# Reading an Interface: A Minibinder on a CBM2 Domain

The target is a CBM2 domain-containing protein from Mycobacteriaceae; domains of this family typically bind polysaccharides such as cellulose. The binder is a 77-residue helical minibinder.

Target sequence: MPVAHAAAVTATLSVTSTWQTGFIANFTITNLSSTPLSDWALEFDLPIGESIRHTWSSTITQSGTHYVLTPANWNRIIPAGGSATGGLRGVLSGSYTPPLNCVLNRQYPCT

Starting design: MSEIIKKAIAALERLKENGSASASELQDILEELALAEEQQEIYQLFKAMLQDAEESGRNSEMYEDMIKILREMLEKN

The structures here, and every gain, loss or tie in binding, are computed estimates, not measurements.

The starting design lays its helices 3 and 4 on the target. On helix 3, Q40, E41 and Q44 sit around the target's W19, with E41 also reaching T21 and R89, while L45, A48, M49 and D52 gather near W56. On helix 4, D65 meets W56 and S57, and I69 and M73 rest on H54. E61 and the loop residue R58 lie against W74. K76 sits near the target's R53, which has the same charge.

## 1. E41Q/M49E

On helix 3, E41 packs against the target's W19 and R89 and hydrogen-bonds to T21, while M49 lies on W56. Is the E41Q/M49E mutant predicted to be a weaker binder of the target?

Yes, much weaker by prediction, so the parent sequence stays as it was. The model finds no dependable docked position, leaving no new contacts to interpret. A likely reason is that E49 sets a charge where a greasy side chain had covered an aromatic ring, though E41Q may contribute too.

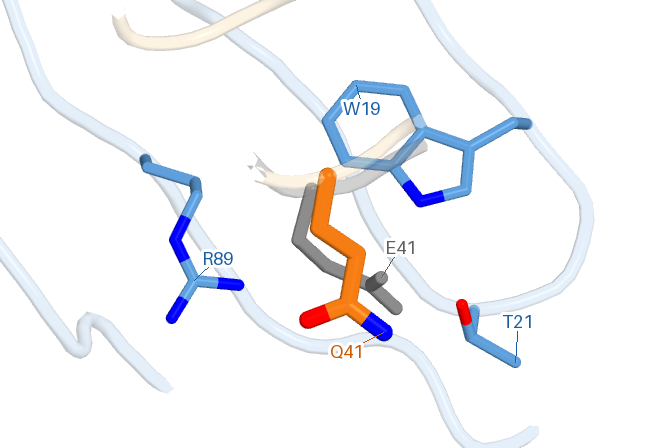
Close-up of E41Q laid onto the parent's pose, with the old side chain gray, the new one orange and target residues W19, T21 and R89 blue. These views use one predicted model apiece and draw its polar contacts as dashes; the text counts only contacts that most of the models share.

## 2. E41K/D52E

E41 has the contacts just described, and D52, further along helix 3, hydrogen-bonds to the target's W56. How does E41K/D52E look for predicted binding?

Poor: predicted binding deteriorates sharply, and neither substitution is kept. Again the model settles on no trustworthy pose. K41 probably repels the target's R89, since both are positive, but the pair doesn't show how much D52E adds.

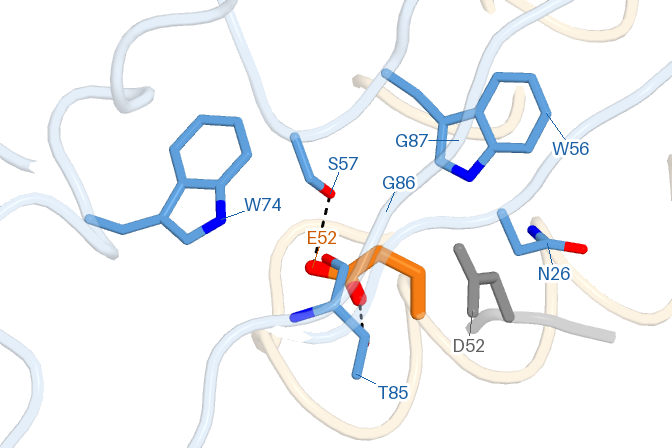
Close-up of D52E, with target residues N26, W56, S57, W74, T85, G86 and G87.

## 3. Q44F/D52N

Q44 hydrogen-bonds to the target's S17 and packs on W19 and I24; D52 hydrogen-bonds to W56. Compare the Q44F/D52N mutant with the parent sequence: which is predicted to bind the target more tightly?

The mutant is, and both substitutions carry forward. F44 packs on S17 and W19, while N52 keeps the hydrogen bond to W56, adds one to T85 and touches G86. An aromatic ring plausibly suits the surface around W19 better than an amide does, but the two changes arrive together and can't be ranked.

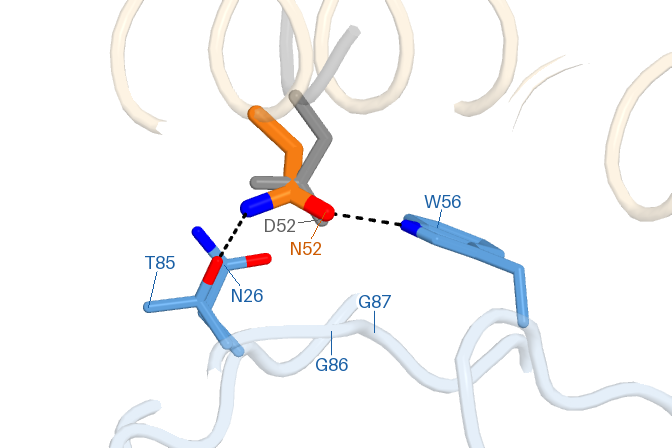
Close-up of D52N, with target residues N26, W56, T85, G86 and G87.

## 4. M49F/I69L

M49 covers the target's W56 from helix 3, and I69 on helix 4 now packs on both H54 and W56. Is the M49F/I69L mutant predicted to be a weaker binder?

Yes, a far weaker one by prediction; the parent sequence stands. F49 still packs on W56, but L69 keeps only H54, and the neighboring E72 loses its hydrogen bond to H54. Both new side chains are nonpolar, so polarity isn't the problem; a poorer fit of their shapes is a reasonable guess.

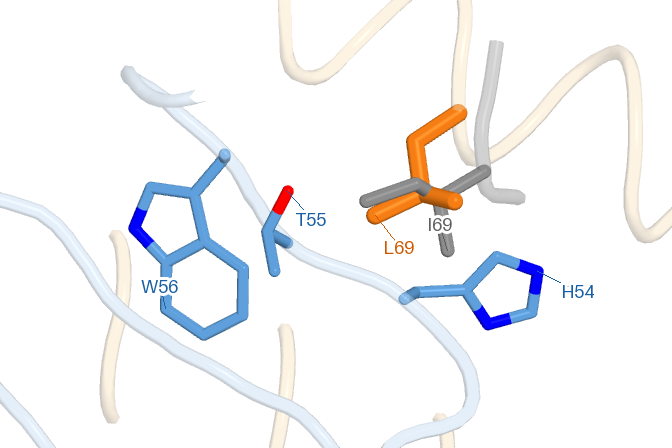
Close-up of I69L, with target residues H54, T55 and W56.

## 5. L12A/M62I/E72D/K76S

L12, on helix 1, has no steady contact with the target. The other three are on helix 4: M62 packs on W74, E72 hydrogen-bonds to H54 and packs on it, and K76 makes no steady contact. How does the four-part mutant look for predicted binding?

Promising: predicted binding improves, and all four substitutions carry forward. D72 keeps its hydrogen bond to H54 and forms a salt bridge with the target's R53, to which S76 also hydrogen-bonds. I62 only grazes S57. Removing a positive lysine from the neighborhood of positive R53 may help, but nothing separates the four contributions.

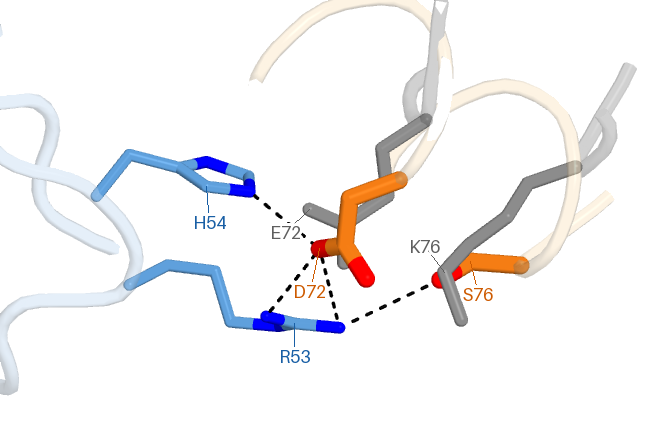
Close-up of E72D and K76S, with target residues R53 and H54.

## 6. E61D/I62A

E61 packs on the target's W74 from helix 4, and its neighbor I62 makes only slight contact with S57. Compare the E61D/I62A mutant with the parent sequence: which is predicted to bind more tightly?

The parent sequence is, so it is retained. D61 still packs on W74 and A62 makes faint contact with it, but N52, on the other helix, loses its hydrogen bonds to N26 and W56. Both new side chains are shorter, so they may fill this edge less well.

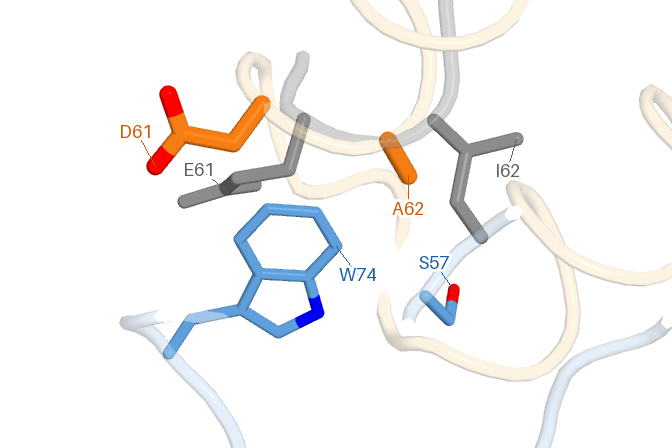
Close-up of E61D and I62A, with target residues S57 and W74.

## 7. N52V/I69L

In the current parent, N52 hydrogen-bonds to the target's N26 and W56 and packs on G86; I69 packs on H54 and W56. Is the N52V/I69L mutant predicted to be a weaker binder?

Yes, much weaker by prediction, and the parent sequence is unchanged. V52 packs on W56, T85 and G86 but has no polar group with which to replace the lost hydrogen bonds, the likeliest reason for the drop. L69 keeps the contacts of I69, though its share in the result isn't isolated.

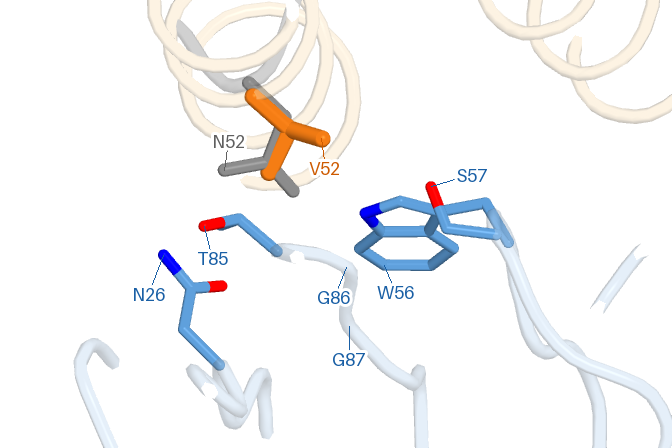
Close-up of N52V, with target residues N26, W56, S57, T85, G86 and G87.

## 8. N52Q/E61K

N52 has the same hydrogen bonds to N26 and W56, and E61 packs on the target's W74. How does N52Q/E61K look for predicted binding?

Promising: predicted binding improves, and both substitutions join the parent sequence. Q52 gives up N26 but keeps W56, and its side chain gains a hydrogen bond to the backbone of G86. K61 still packs on W74. Glutamine keeps the amide of asparagine on a longer side chain, which may explain the new reach; the part played by K61 remains unknown.

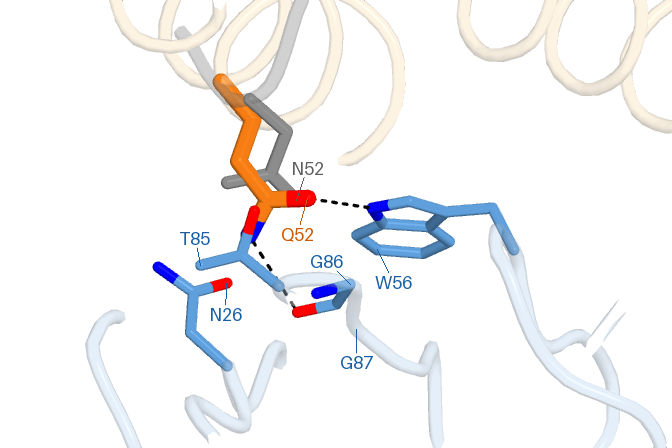
Close-up of N52Q, with target residues N26, W56, T85, G86 and G87.

## 9. E41K/F44L/A48M/K61L

E41 contacts the target's W19, T21 and R89; F44 packs on S17, W19 and I24; A48 just grazes I24; K61 packs on W74. Compare this four-part mutant with the parent sequence: which is predicted to bind more tightly?

The parent sequence is, by a wide margin, and it stays in place. The mutant yields no reliable pose, so there are no contacts to compare. K41 would again bring a positive charge toward R89, a likely source of trouble, but four simultaneous changes allow no firm assignment.

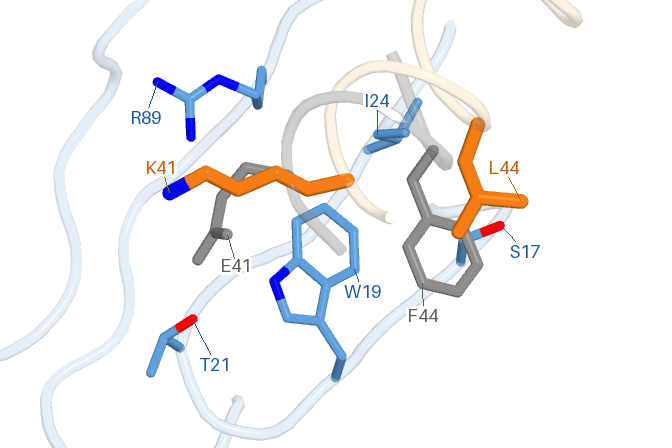
Close-up of E41K and F44L, with target residues S17, W19, T21, I24 and R89.

## 10. F44L/D65Q

F44 packs on the target's S17, W19 and I24. D65, on helix 4, packs on W56, and its side chain hydrogen-bonds to the backbone of S57. Is the F44L/D65Q mutant predicted to be a weaker binder?

Yes, weaker by prediction, so neither substitution is kept. L44 holds S17 and W19 but loses I24, whereas Q65 keeps both contacts of D65 and adds W74. The smaller, non-aromatic leucine probably covers this patch less fully.

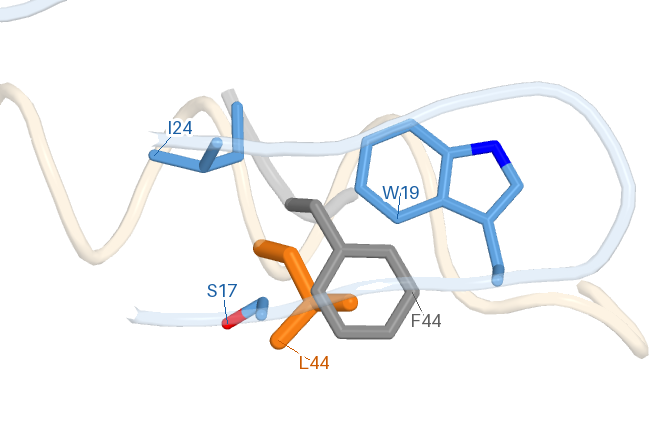
Close-up of F44L, with target residues S17, W19 and I24.

## 11. Q40R/L45F

Q40 packs on the target's W19, and L45, a little further along helix 3, packs on W56 and R89. How does Q40R/L45F look for predicted binding?

Poor: predicted binding weakens, and the parent sequence is retained. R40 still packs on W19, but F45 touches only W56, and Q52 loses its hydrogen bond to the backbone of G86. The bulkier F45 may disturb its surroundings, though the effect of Q40R isn't separated.

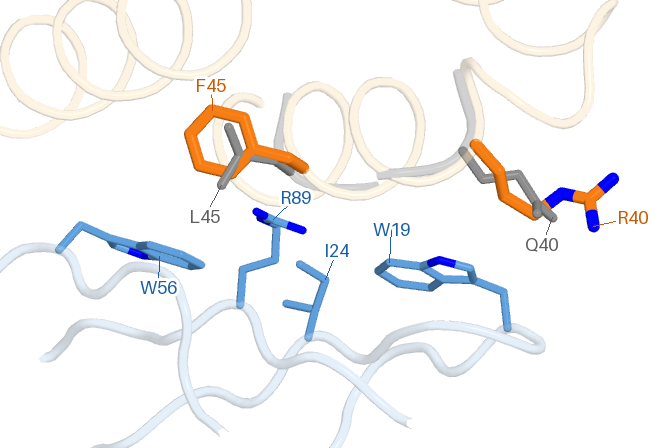
Close-up of L45F and Q40R, with target residues W19, I24, W56 and R89.

## 12. I62G/I69K

I62 makes slight contact with the target's S57, while I69 packs on H54 and W56. Compare the I62G/I69K mutant with the parent sequence: which is predicted to bind more tightly?

The parent sequence is, by a large margin, and it stands. No dependable pose emerges for the mutant. K69 would put a charged chain where a nonpolar one had packed against two rings, a plausible cause, though I62G could also matter.

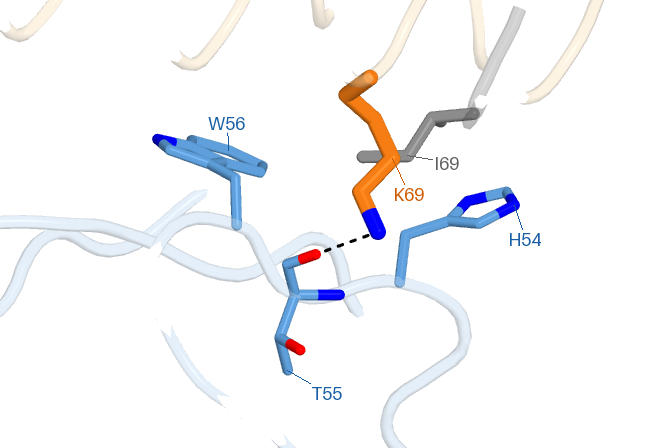
Close-up of I69K, with target residues H54, T55 and W56.

## 13. F44R/M49I

F44 packs on the target's S17, W19 and I24, and M49 packs on W56. Is the F44R/M49I mutant predicted to be a weaker binder?

Yes, far weaker by prediction, and the parent sequence remains. Yet R44 packs on W19 and I24 and hydrogen-bonds to S17 and to the backbone of T18, while I49 still lies on W56. These contacts don't explain the size of the loss.

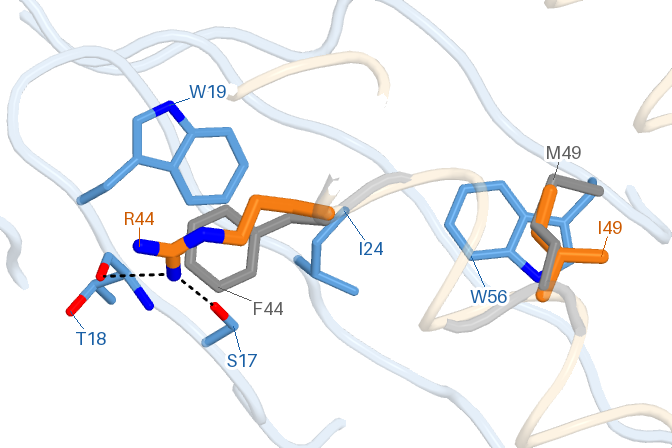
Close-up of F44R and M49I, with target residues S17, T18, W19, I24 and W56.

## 14. L45F/K61M

L45 packs on the target's W56 and R89, and K61 packs on W74. How does L45F/K61M look for predicted binding?

Poor: predicted binding weakens, and neither substitution is adopted. F45 keeps W56 but not R89, M61 still packs on W74, and Q52 loses its hydrogen bond to the backbone of G86. The same losses accompany L45F in the Q40R/L45F mutant, so the larger ring at 45 is a reasonable suspect.

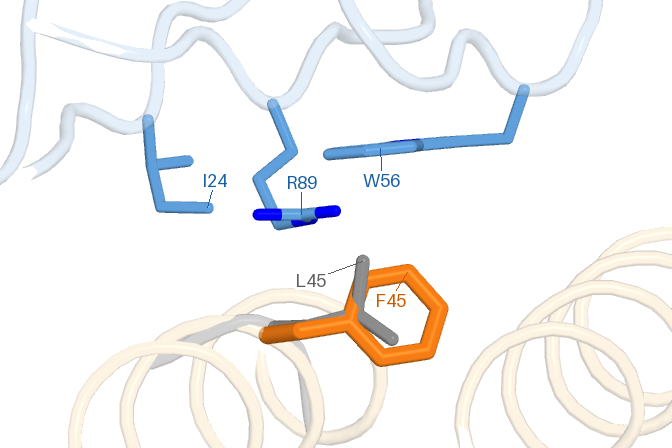
Close-up of L45F, with target residues I24, W56 and R89.

## 15. Q40Y/L45V

Q40 packs on the target's W19, and L45 on W56 and R89. Compare the Q40Y/L45V mutant with the parent sequence: which is predicted to bind more tightly?

Neither; they look equivalent by prediction, and the parent sequence is kept. Y40 still packs on W19. V45 holds R89 but gives up W56, while Q52 trades its hydrogen bond to the backbone of G86 for bonds to S57 and the backbone of T85. These gains and losses may roughly cancel.

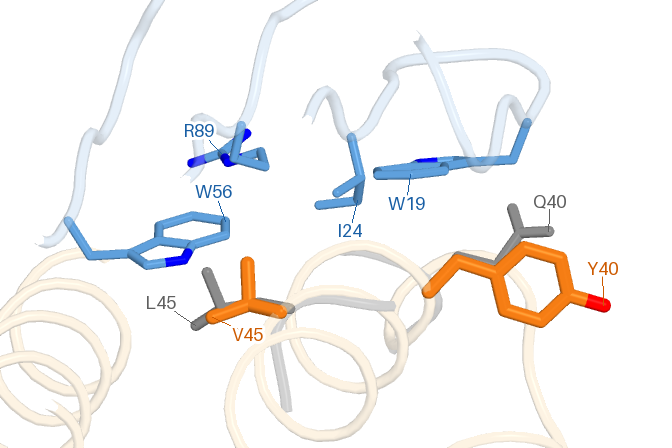
Close-up of L45V and Q40Y, with target residues W19, I24, W56 and R89.

## 16. I69F/D72E

I69 packs on the target's H54 and W56, and D72, one turn of helix 4 later, hydrogen-bonds to H54. Is the I69F/D72E mutant predicted to be a weaker binder?

Not weaker, just equivalent by prediction; the parent sequence stays. F69 packs on H54 and T55 instead of W56, and E72 keeps the hydrogen bond to H54. D65 loses its contacts with W56 and S57, while L45 and A48 gain some. Both substitutions preserve the basic character of the side chain, greasy at 69 and acidic at 72, which may be why little changes.

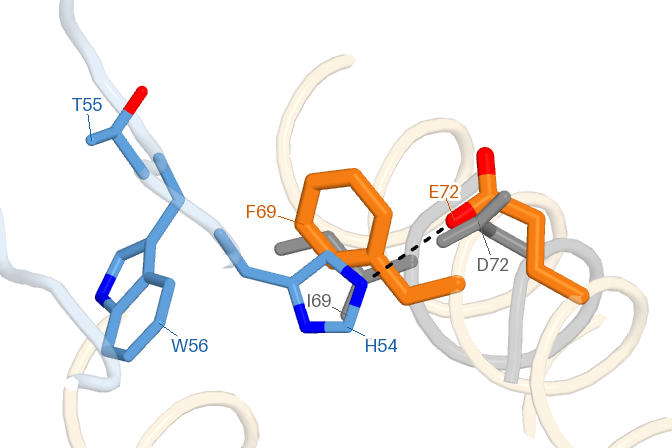
Close-up of I69F and D72E, with target residues H54, T55 and W56.

## 17. E37Q/Q52E

E37, at the edge of the interface, barely reaches the target's Q20. Q52 hydrogen-bonds to W56 and to the backbone of G86, and packs on G86. How does E37Q/Q52E look for predicted binding?

Poor: predicted binding weakens, so the parent sequence stands. Q37 loses its faint contact, but E52 keeps those of Q52 and adds hydrogen bonds to S57 and T85. The contact list alone would not foretell a loss; one possibility is that a negative charge is costlier to bury here than a neutral amide.

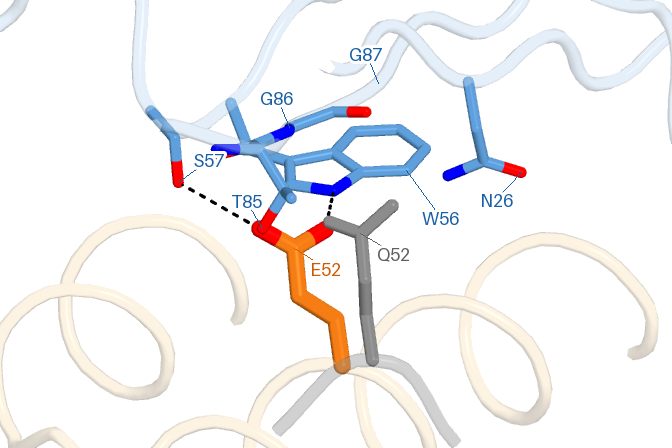
Close-up of Q52E, with target residues N26, W56, S57, T85, G86 and G87.

## 18. E41Y/F44M

E41 packs on the target's W19 and R89 and hydrogen-bonds to T21; F44 packs on S17, W19 and I24. Compare the E41Y/F44M mutant with the parent sequence: which is predicted to bind more tightly?

The parent sequence is, by a wide margin, and neither substitution is kept. Y41 still packs on W19 and R89 but loses the hydrogen bond to T21, and M44 no longer touches S17. Tyrosine also lacks the negative charge that suits R89, a likely part of the loss.

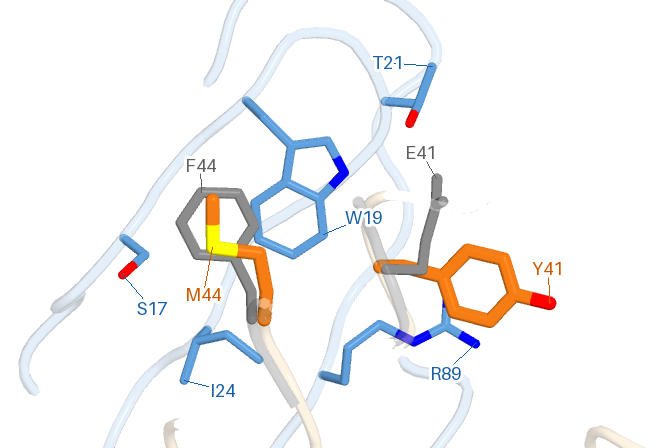
Close-up of F44M and E41Y, with target residues S17, W19, T21, I24 and R89.

## The best design and what the target wants

The best design is the parent sequence as it stands after N52Q/E61K. It differs from the starting design by L12A, Q44F, D52Q, E61K, M62I, E72D and K76S, and is predicted to bind far better.

Best design: MSEIIKKAIAAAERLKENGSASASELQDILEELALAEEQQEIYFLFKAMLQQAEESGRNSKIYEDMIKILRDMLESN

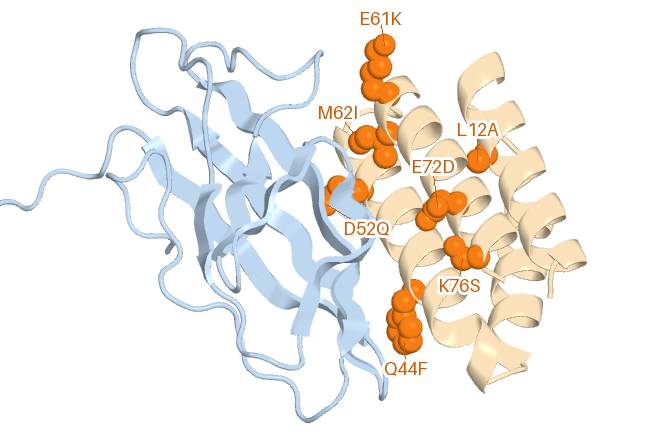
The whole final complex, with the target pale blue, the binder pale orange and the side chains that differ from the start shown as orange spheres.

The predictions favor a binder whose helix 3 runs from the target's W19 to W56 and G86, with helix 4 covering W56, H54 and W74. Because every mutant combines substitutions, the lessons for single positions are tentative.

At 41, keep glutamate: the mutants with glutamine, lysine or tyrosine there all fare much worse, and a positive charge facing R89 looks especially unwise. At 44, phenylalanine is favored against S17, W19 and I24; leucine, methionine and arginine appear only in weaker mutants. At 45, a modest nonpolar side chain suits W56 and R89. Leucine serves well, valine appears in an equivalent mutant, and phenylalanine in two weaker ones. At 49, methionine is the safe choice over W56, since glutamate, phenylalanine and isoleucine all accompany large losses.

Position 52 wants a neutral, polar side chain that can hydrogen-bond around W56 and G86. Asparagine and then glutamine arrive with gains, while valine and glutamate arrive with losses. At 69, the surface of H54 and W56 calls for a nonpolar side chain: isoleucine works, phenylalanine appears tolerated, and leucine and lysine come with large losses. An acid at 72 keeps the hydrogen bond to H54, whether aspartate or glutamate.

Other positions are less settled. Lysine at 61 packs on W74 in the best design, but its own effect is never isolated. Position 40 may be more forgiving, since tyrosine there leaves predicted binding level when paired with L45V. Above all, avoid judging a substitution by its number of contacts: F44R and Q52E both gain hydrogen bonds in mutants that are predicted to bind less well.